Scientist: The target is a DUF2059 domain-containing protein from Flavobacteriales: MRKIFLMLFIVCSSSLVFSQDDSYKELLVEFMKSQGTLETMDSTFEQLSGMFGGMVDKEKLDAFKKEMFEDLVDVLAPIYKKHLTEQDLKDAVAMFNTPIGKKIAEKNPIIAKETMTASMSWGMDLGAKMQELMN

The starting minibinder is: SREELIEELISLTAQAVVTAAMIQQLEASGNPDNDDLIEYLAEQLPELYERIQEVVEEIRRLDQ

Structure prediction before any mutation:
């Protein structure tokens, strides 16, 4: 019984990992890394969390940072998907702002406005999750 | 309350992180059509940092 359940769980998990949404999210993370966006996010978080002065435990801050970045990718993926295809992300990573760079530059203002709106709701949700971690 | 201040602090931190990332991406594009949006976002970021500092100081006051 346990061995059969474990094998079924592994198979189902493998299928979910290769879904279309997971593929796009993986490319989005790679794109953000290639453009330095993830580095900017990390350094900004570290700068601001340094101001907290120990009022939040370091292990909880590290867990929050990881969860925040993962949740942010979930929020950003549908926004990016409206404007950039999976192939567009592949081209951007591979070619470093060749013809696709002009398309991204054209779409970035629209994406930035939609991201700002979405991030306000996301930030409120993360605040509630942080309270659960601190309790 | 302390809980409400912590929630605001996390929300402000998340907003600041996203704002900084958007500015970086828009600047990296090199497209001058983005200059007005970059300026708008750059004006928001100091206000977020200032509010974060105020919230941190209020939390510290409550903890004393």
């Amino acid at each position: 019984m346990r061995k059969i359940f474990l094998m079924l769980f592994i198979v189902c998990s493998s299928s979910l990992v290769f879904s279309q949404d997971d593929s796009y999210k993986e490319l989005l993370v790679e794109f953000m890394k290639s453009q330095g966006t993830l580095e900017t996010m990390d350094s900004t978080f570290e700068q601001l969390s340094g101001m907290f002065g120990g009022m939040v435990d370091k292990e909880k801050l590290d867990a929050f940072k990881k969860e925040m970045f993962e949740d942010l990718v979930d929020v950003l993926a549908p926004i990016y998907k409206k404007h950039l295809t999976e192939q567009d992300l592949k081209d951007a990573v591979a070619m470093f702002n060749t013809p696709i760079g002009k398309k991204i530059a054209e779409k970035n203002p629209i994406i930035a406005k939609e991201t700002m709106t979405a991030s306000m709701s996301w930030g409120m949700d993360l605040g509630a999750k942080m309270q659960e971690l601190m309790n | 309350s302390r809980e409400e201040l912590i929630e605001e602090l996390i929300s402000l931190t998340a907003q600041a992180v996203v704002t900084a990332a958007m500015i970086q991406q828009l600047e990296a594009s090199g497209n001058p059509d983005n200059d007005d949006l970059i300026e708008y976002l750059a004006e928001q970021l100091p206000e977020l940092y200032e509010r974060i500092q105020e919230v941190v100081e209020e939390i510290r006051r409550l903890d004393q």

Colleague: All structures and binding outcomes here are predicted, and none is measured.

Scientist: What happens with the binder swaps Val18 to Met, Tyr40 to Phe and Arg60 to Ile?

Colleague: Predicted binding is reduced, so the start remains the running best. Met18 still meets target Leu72, and position 40 has no steady contact. On helix 2, Ile60 keeps target Met55 but cannot make arginine's hydrogen bond to the target's Met51 backbone, a plausible cost.

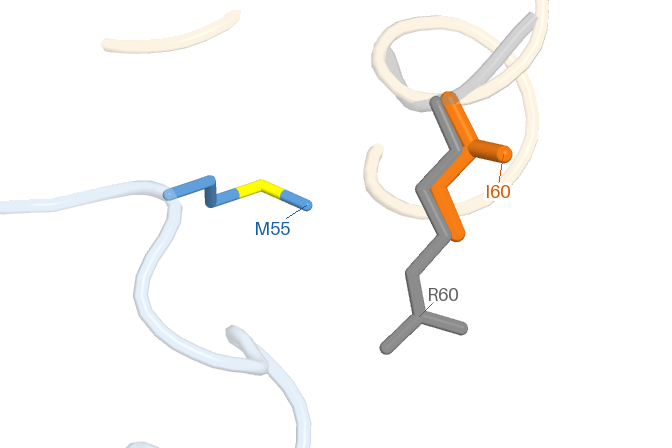
Arg60 to Ile beside target Met55, with the old side chain gray, the new one orange and target residues blue. The close-ups each come from a single predicted structure, whose polar contacts are dashed; the text follows the consensus of the predictions, so the two can differ.

Scientist: And Leu9 to Glu with Leu26 to Ala, both on helix 1?

Colleague: The modelled interaction gets much weaker, and the binder cannot be placed reliably. Leu9 lies against target Phe52 in the running best, where a charge probably fits poorly. Leu26 has no steady target contact but could support the fold.

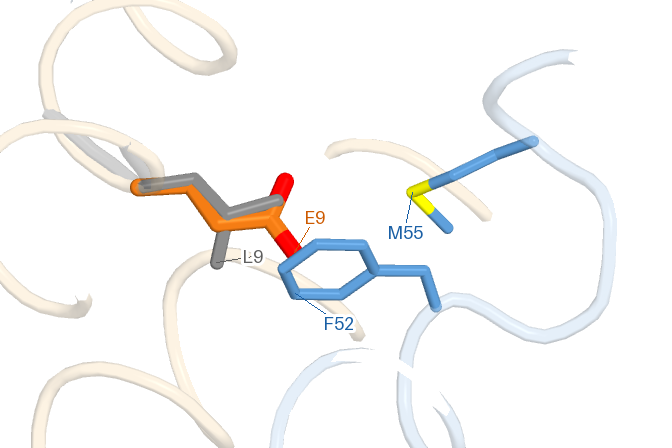
Leu9 to Glu near target Phe52 and Met55.

Scientist: How about Val17 to Leu and Tyr40 to Met?

Colleague: Predicted binding is reduced, with no dependable pose. Val17, on helix 1, nestles among target Met41, Thr44, Phe45 and Met68. Leucine may be too long there, though this mutant doesn't isolate it.

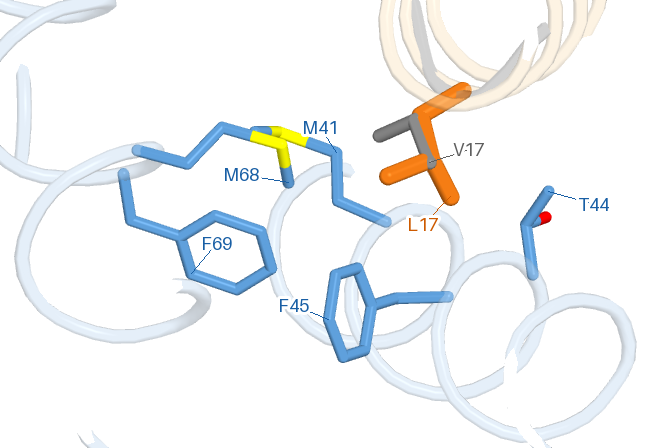
Val17 to Leu among target Met41, Thr44, Phe45 and Met68.

Scientist: What do Ser29 to Ala and Tyr49 to Ala do?

Colleague: They leave predicted binding essentially unchanged and aren't kept. Tyr49, on helix 2, rests on target Leu48, whereas alanine only grazes it and Met51. Binder Thr13 also loses Leu48, and position 29 stays unengaged. The ring seems dispensable here.

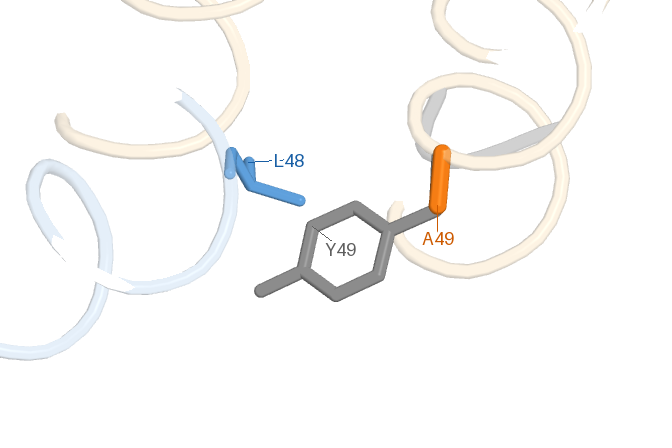
Tyr49 to Ala beside target Leu48.

Scientist: And Val17 to Phe, Gln24 to Tyr and Tyr40 to Ile?

Colleague: Predicted binding is sharply reduced, and the placement is uncertain. Phenylalanine may overfill valine's site, while replacing Gln24 puts its hydrogen bonds to target Thr37 and the Gln35 backbone at risk.

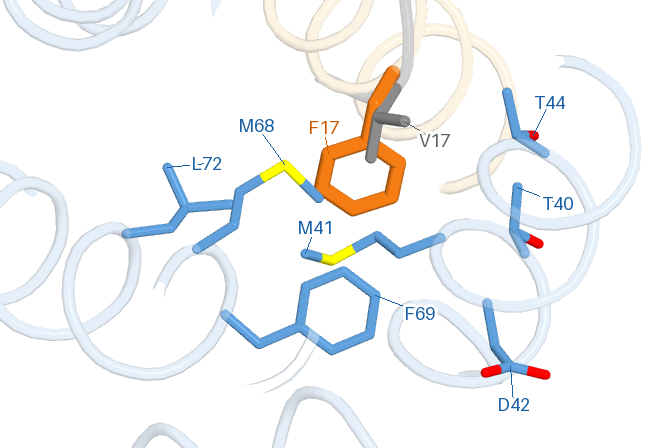
Val17 to Phe near target Met41, Thr44, Met68 and Phe69.

Scientist: What about Val17 to Tyr, Ala20 to Thr and Gln53 to Leu?

Colleague: The modelled interaction is far weaker, with no trustworthy pose. Val17 and Ala20 both touch target Thr44, so enlarging both may crowd it. Any effect of replacing Gln53, which meets target Met51, can't be separated.

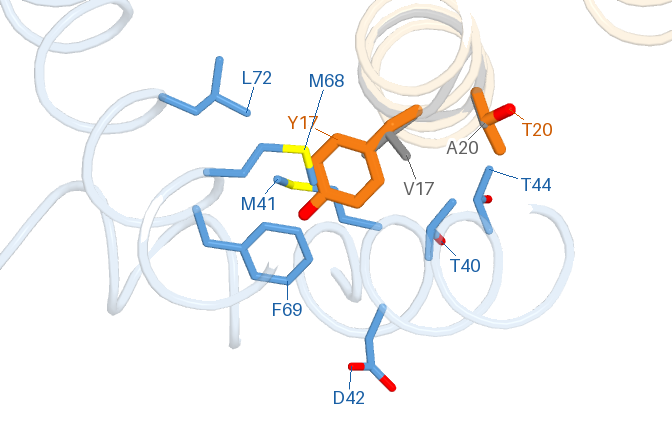
Val17 to Tyr and Ala20 to Thr near target Met41, Thr44 and Met68.

Scientist: And Val17 to Leu with Ile59 to Val?

Colleague: Predicted binding is greatly reduced, again without a reliable pose. Shortening Ile59 may loosen its contact with target Met55. Every mutant enlarging Val17 fares worse, suggesting a tight site, although each carries other swaps.

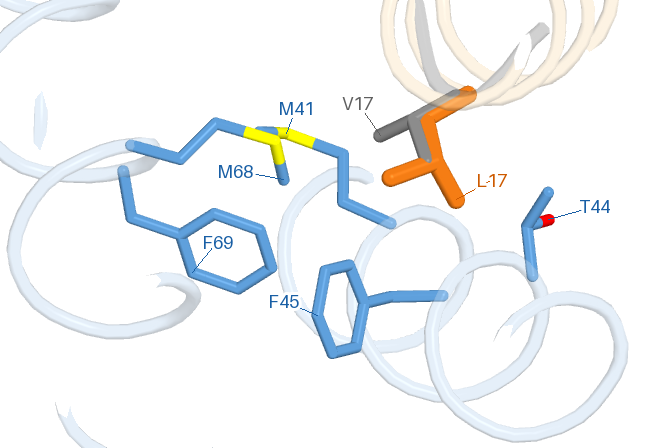
Val17 to Leu beside target Met41, Phe45, Met68 and Phe69.

Scientist: What comes of Ile10 to Asn and Ser29 to His?

Colleague: The modelled interaction gets weaker. Asn10, on helix 1, still touches target Phe64, but a polar amide probably suits that ring less than isoleucine does. Position 29 remains without a steady partner. Elsewhere, binder Tyr49 gains target Gln47 and binder Thr13 loses target Leu48.

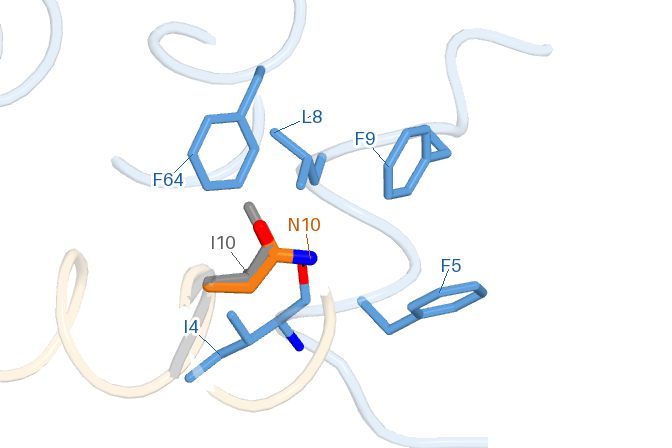
Ile10 to Asn near target Phe64, Phe5 and Leu8.

Scientist: How do Glu7 to Gly, Thr19 to Ile and Val56 to Ile fare?

Colleague: Predicted binding is about the same, so the start stays. Positions 7 and 19 make no steady contact. On helix 2, Ile56 presses against target Met51 and Met55, which valine only brushes. The binder shifts, its Ile6 gaining target Val56 and its Ile52 losing Met51, so the changes may cancel.

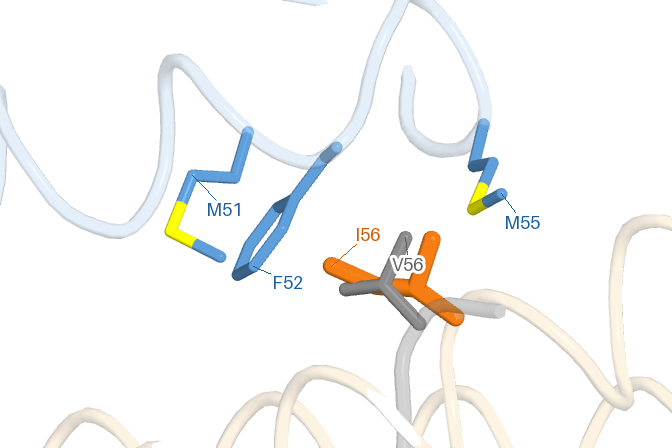
Binder Val56 to Ile near target Met51, Phe52 and Met55.

Scientist: And Ile6 to Leu, Asn31 to Tyr and Tyr49 to Val?

Colleague: The modelled interaction holds roughly level, though the pose moves. Leu6 skims target Val56, Tyr31 in the loop finds no steady partner, and Val49 only brushes target Leu48 and Met51. Again the ring at 49 looks optional, but nothing carries forward.

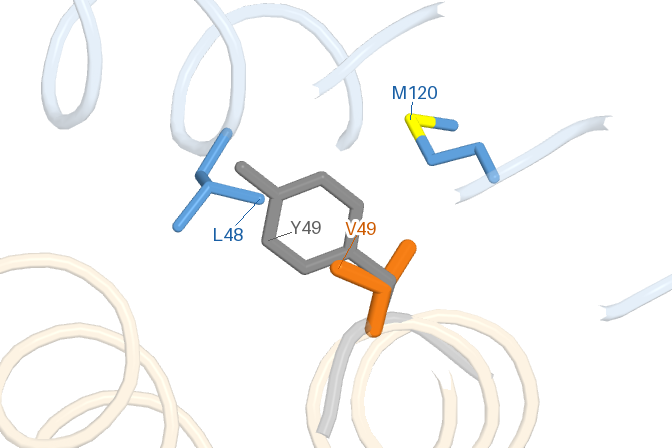
Tyr49 to Val near target Leu48 and Met120.

Scientist: What about Leu9 to Glu with Arg60 to Ala?

Colleague: Predicted binding falls steeply, and the pose is uncertain. Alanine cannot supply arginine's hydrogen bond to the target's Met51 backbone. Both Glu9 mutants do far worse despite different accompanying swaps, which suggests that target Phe52 needs a nonpolar neighbour.

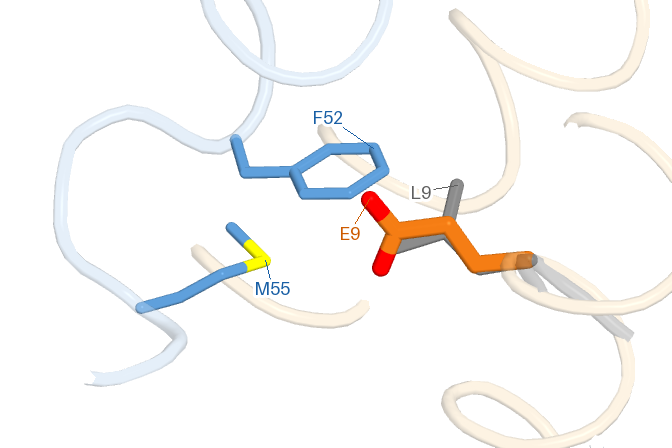
Leu9 to Glu beside target Phe52 and Met55.

Scientist: And Ser11 to Asp with Val56 to Phe?

Colleague: The modelled interaction becomes much weaker, with no dependable placement. Binder Val56 lies just within reach of target Met51, Phe52 and Met55, and a gap that accepts isoleucine may not hold a rigid ring. Ser11 has no steady contact, but a new charge there could also contribute.

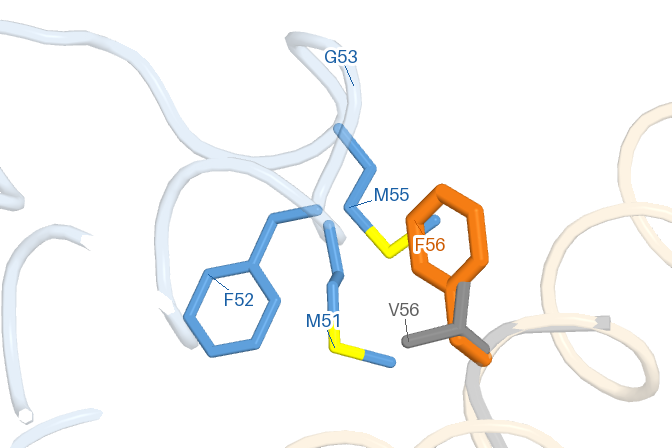
Binder Val56 to Phe near target Met51, Phe52 and Met55.

Scientist: What do Gln24 to His and Leu45 to Tyr do?

Colleague: Predicted binding is improved, and this mutant becomes the running best. His24 keeps the hydrogen bond to the target's Gln35 backbone, trades the one to Thr37 for one to Thr40, and lies against Gly36, Thr37 and Thr40. On helix 2, Tyr45 reaches target Thr44, where leucine had no steady contact. Target Met51 now meets binder Tyr49 instead of Gln53. Either new ring could explain the gain.

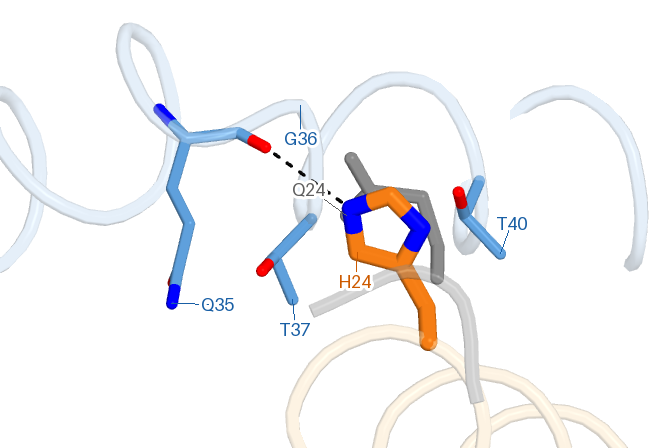
Gln24 to His beside target Gln35, Gly36, Thr37 and Thr40.

Scientist: Building on that, how about Ile10 to Tyr, Thr13 to Val and Ala28 to Val?

Colleague: The modelled interaction gets stronger, so all three helix 1 swaps are kept. Tyr10 holds target Phe64 and adds target Val56. Val13 replaces threonine's hydroxyl with a methyl, which should suit target Phe45, Leu48 and Phe52, and it also reaches Phe64. Unlike alanine, Val28 touches target Phe96, and its backbone hydrogen-bonds to target Asn108. Binder Arg2 gains a hydrogen bond to the target's Met55 backbone, and binder Val56 settles against Phe52. No single swap can take the credit.

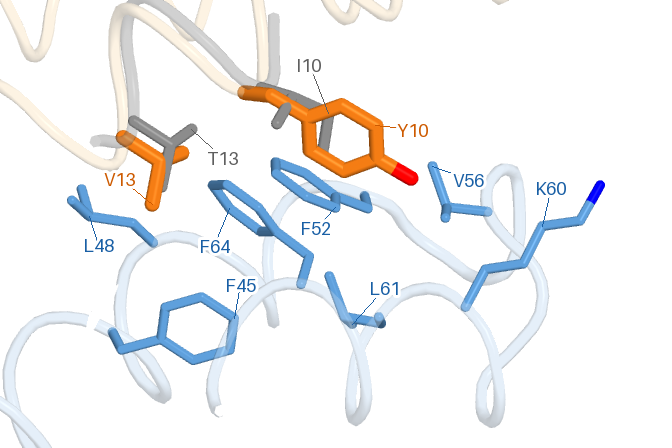
Thr13 to Val and Ile10 to Tyr among target Phe45, Leu48, Phe52, Val56 and Phe64.

Scientist: And Tyr10 to Trp, His24 to Asn and Tyr45 to Met?

Colleague: They reduce predicted binding and are dropped. Trp10 keeps target Phe64 and exchanges Val56 for Phe45, Phe52 and Leu61. Its bulk may disturb its neighbours, since binder Val13 loses Phe64 and Arg2 loses its hydrogen bond. Asn24 hydrogen-bonds to target Thr37 instead of Gln35 and Thr40, and Met45 gives up target Thr44.

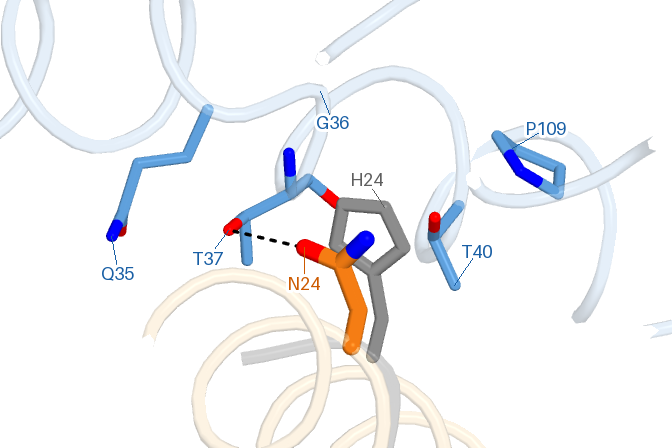
His24 to Asn near target Gln35, Thr37 and Thr40.

Scientist: What about Arg2 to Leu and Ala21 to Phe?

Colleague: Predicted binding is greatly reduced. Leu2 loses the hydrogen bond to the target's Met55 backbone. Ala21, on helix 1, touches only target Met41, whereas phenylalanine also reaches Met32, Thr37 and Leu76, and binder Gln25 gains a hydrogen bond to Thr37. The contacts alone don't explain so large a drop, though the ring may strain a close fit.

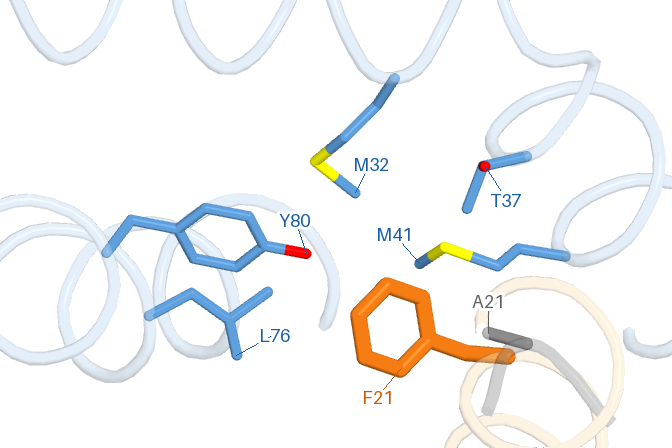
Ala21 to Phe among target Met32, Thr37, Met41 and Leu76.

Scientist: How do Ala21 to Gly, Gln25 to Glu and Val56 to Ile fare?

Colleague: The modelled interaction strengthens, giving a new running best. Gly21 only grazes target Thr37 and Met41, perhaps easing crowding. Glu25 keeps glutamine's contact with Thr37 and its hydrogen bond to target Tyr80, which a carboxylate may accept more strongly. Ile56 adds target Met51 to Phe52 and Met55, while binder Ile52 loses Met51. Ile56 appeared earlier in a neutral mutant, so its share is unclear.

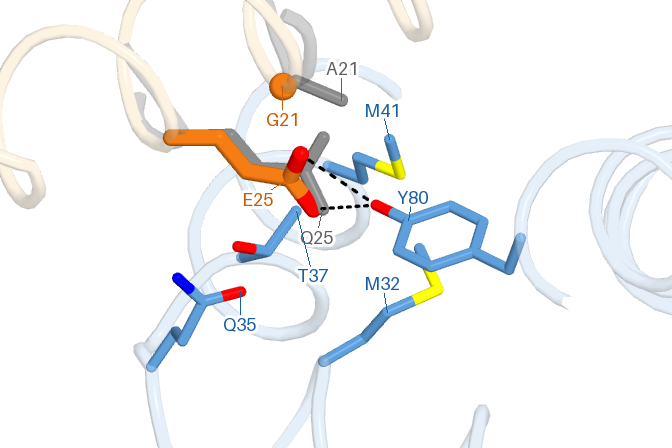
Gln25 to Glu and Ala21 to Gly near target Thr37, Met41 and Tyr80.

Scientist: And Glu25 to Asp with Ser29 to Ala?

Colleague: Predicted binding is improved, and both are kept. The shorter Asp25 stays against target Thr37 and hydrogen-bonds to it and Gln35 instead of Tyr80. Binder Tyr10 regains target Val56. Ala29 has no steady contact and appeared earlier in a neutral mutant, so aspartate is the likelier cause, though alanine may steady the helix.

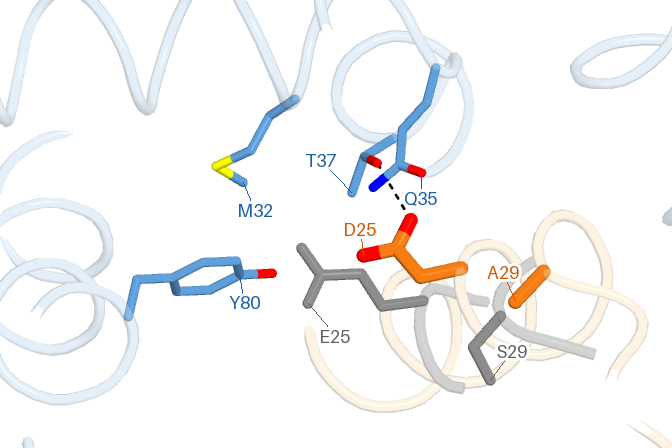
Glu25 to Asp and Ser29 to Ala, with target Gln35, Thr37 and Tyr80.

Scientist: Which design is best overall?

Colleague: That last mutant, whose predicted binding is far stronger than the start's: SREELIEELYSLVAQAVVTAGMIHDLEVAGNPDNDDLIEYLAEQYPELYERIQEVIEEIRRLDQ

It carries Tyr10, Val13, Gly21, His24, Asp25, Val28, Ala29, Tyr45 and Ile56, and its interface is confidently predicted.

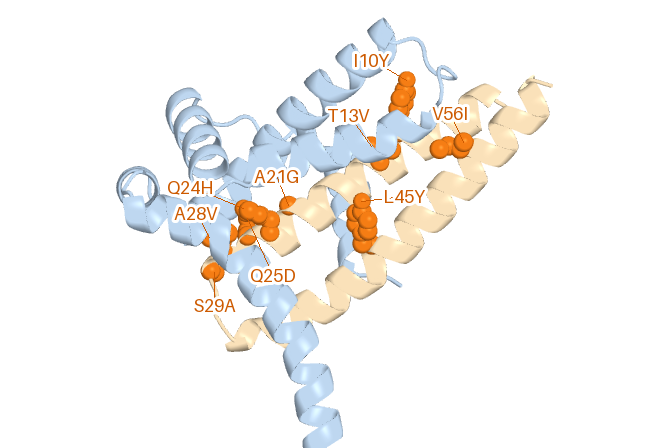
The final complex, with the target pale blue, the binder pale orange and side chains that differ from the start as orange spheres.

Scientist: So what does this target want from a binder?

Colleague: The predictions favor a snug hydrophobic stripe along helix 1. Binder Leu9, Tyr10 and Val13 cover target Phe45, Phe52 and Phe64, while a compact Val17 fits against target Met41 and Met68, and position 21 stays tiny. Further along, they favor hydrogen-bonding side chains, His24 and Asp25, facing target Gln35, Thr37 and Thr40, followed by a nonpolar Val28 at target Phe96. Helix 2 supports this with Tyr45 on target Thr44, Ile56 on target Met51, Phe52 and Met55, and Arg60 bonded to the Met51 backbone, while position 49 is tolerant.

They disfavor charge at binder position 9, a small polar residue at 10, anything larger than valine at 17, and aromatic rings at 21 or 56. Because the swaps come in groups, each of these preferences is an inference.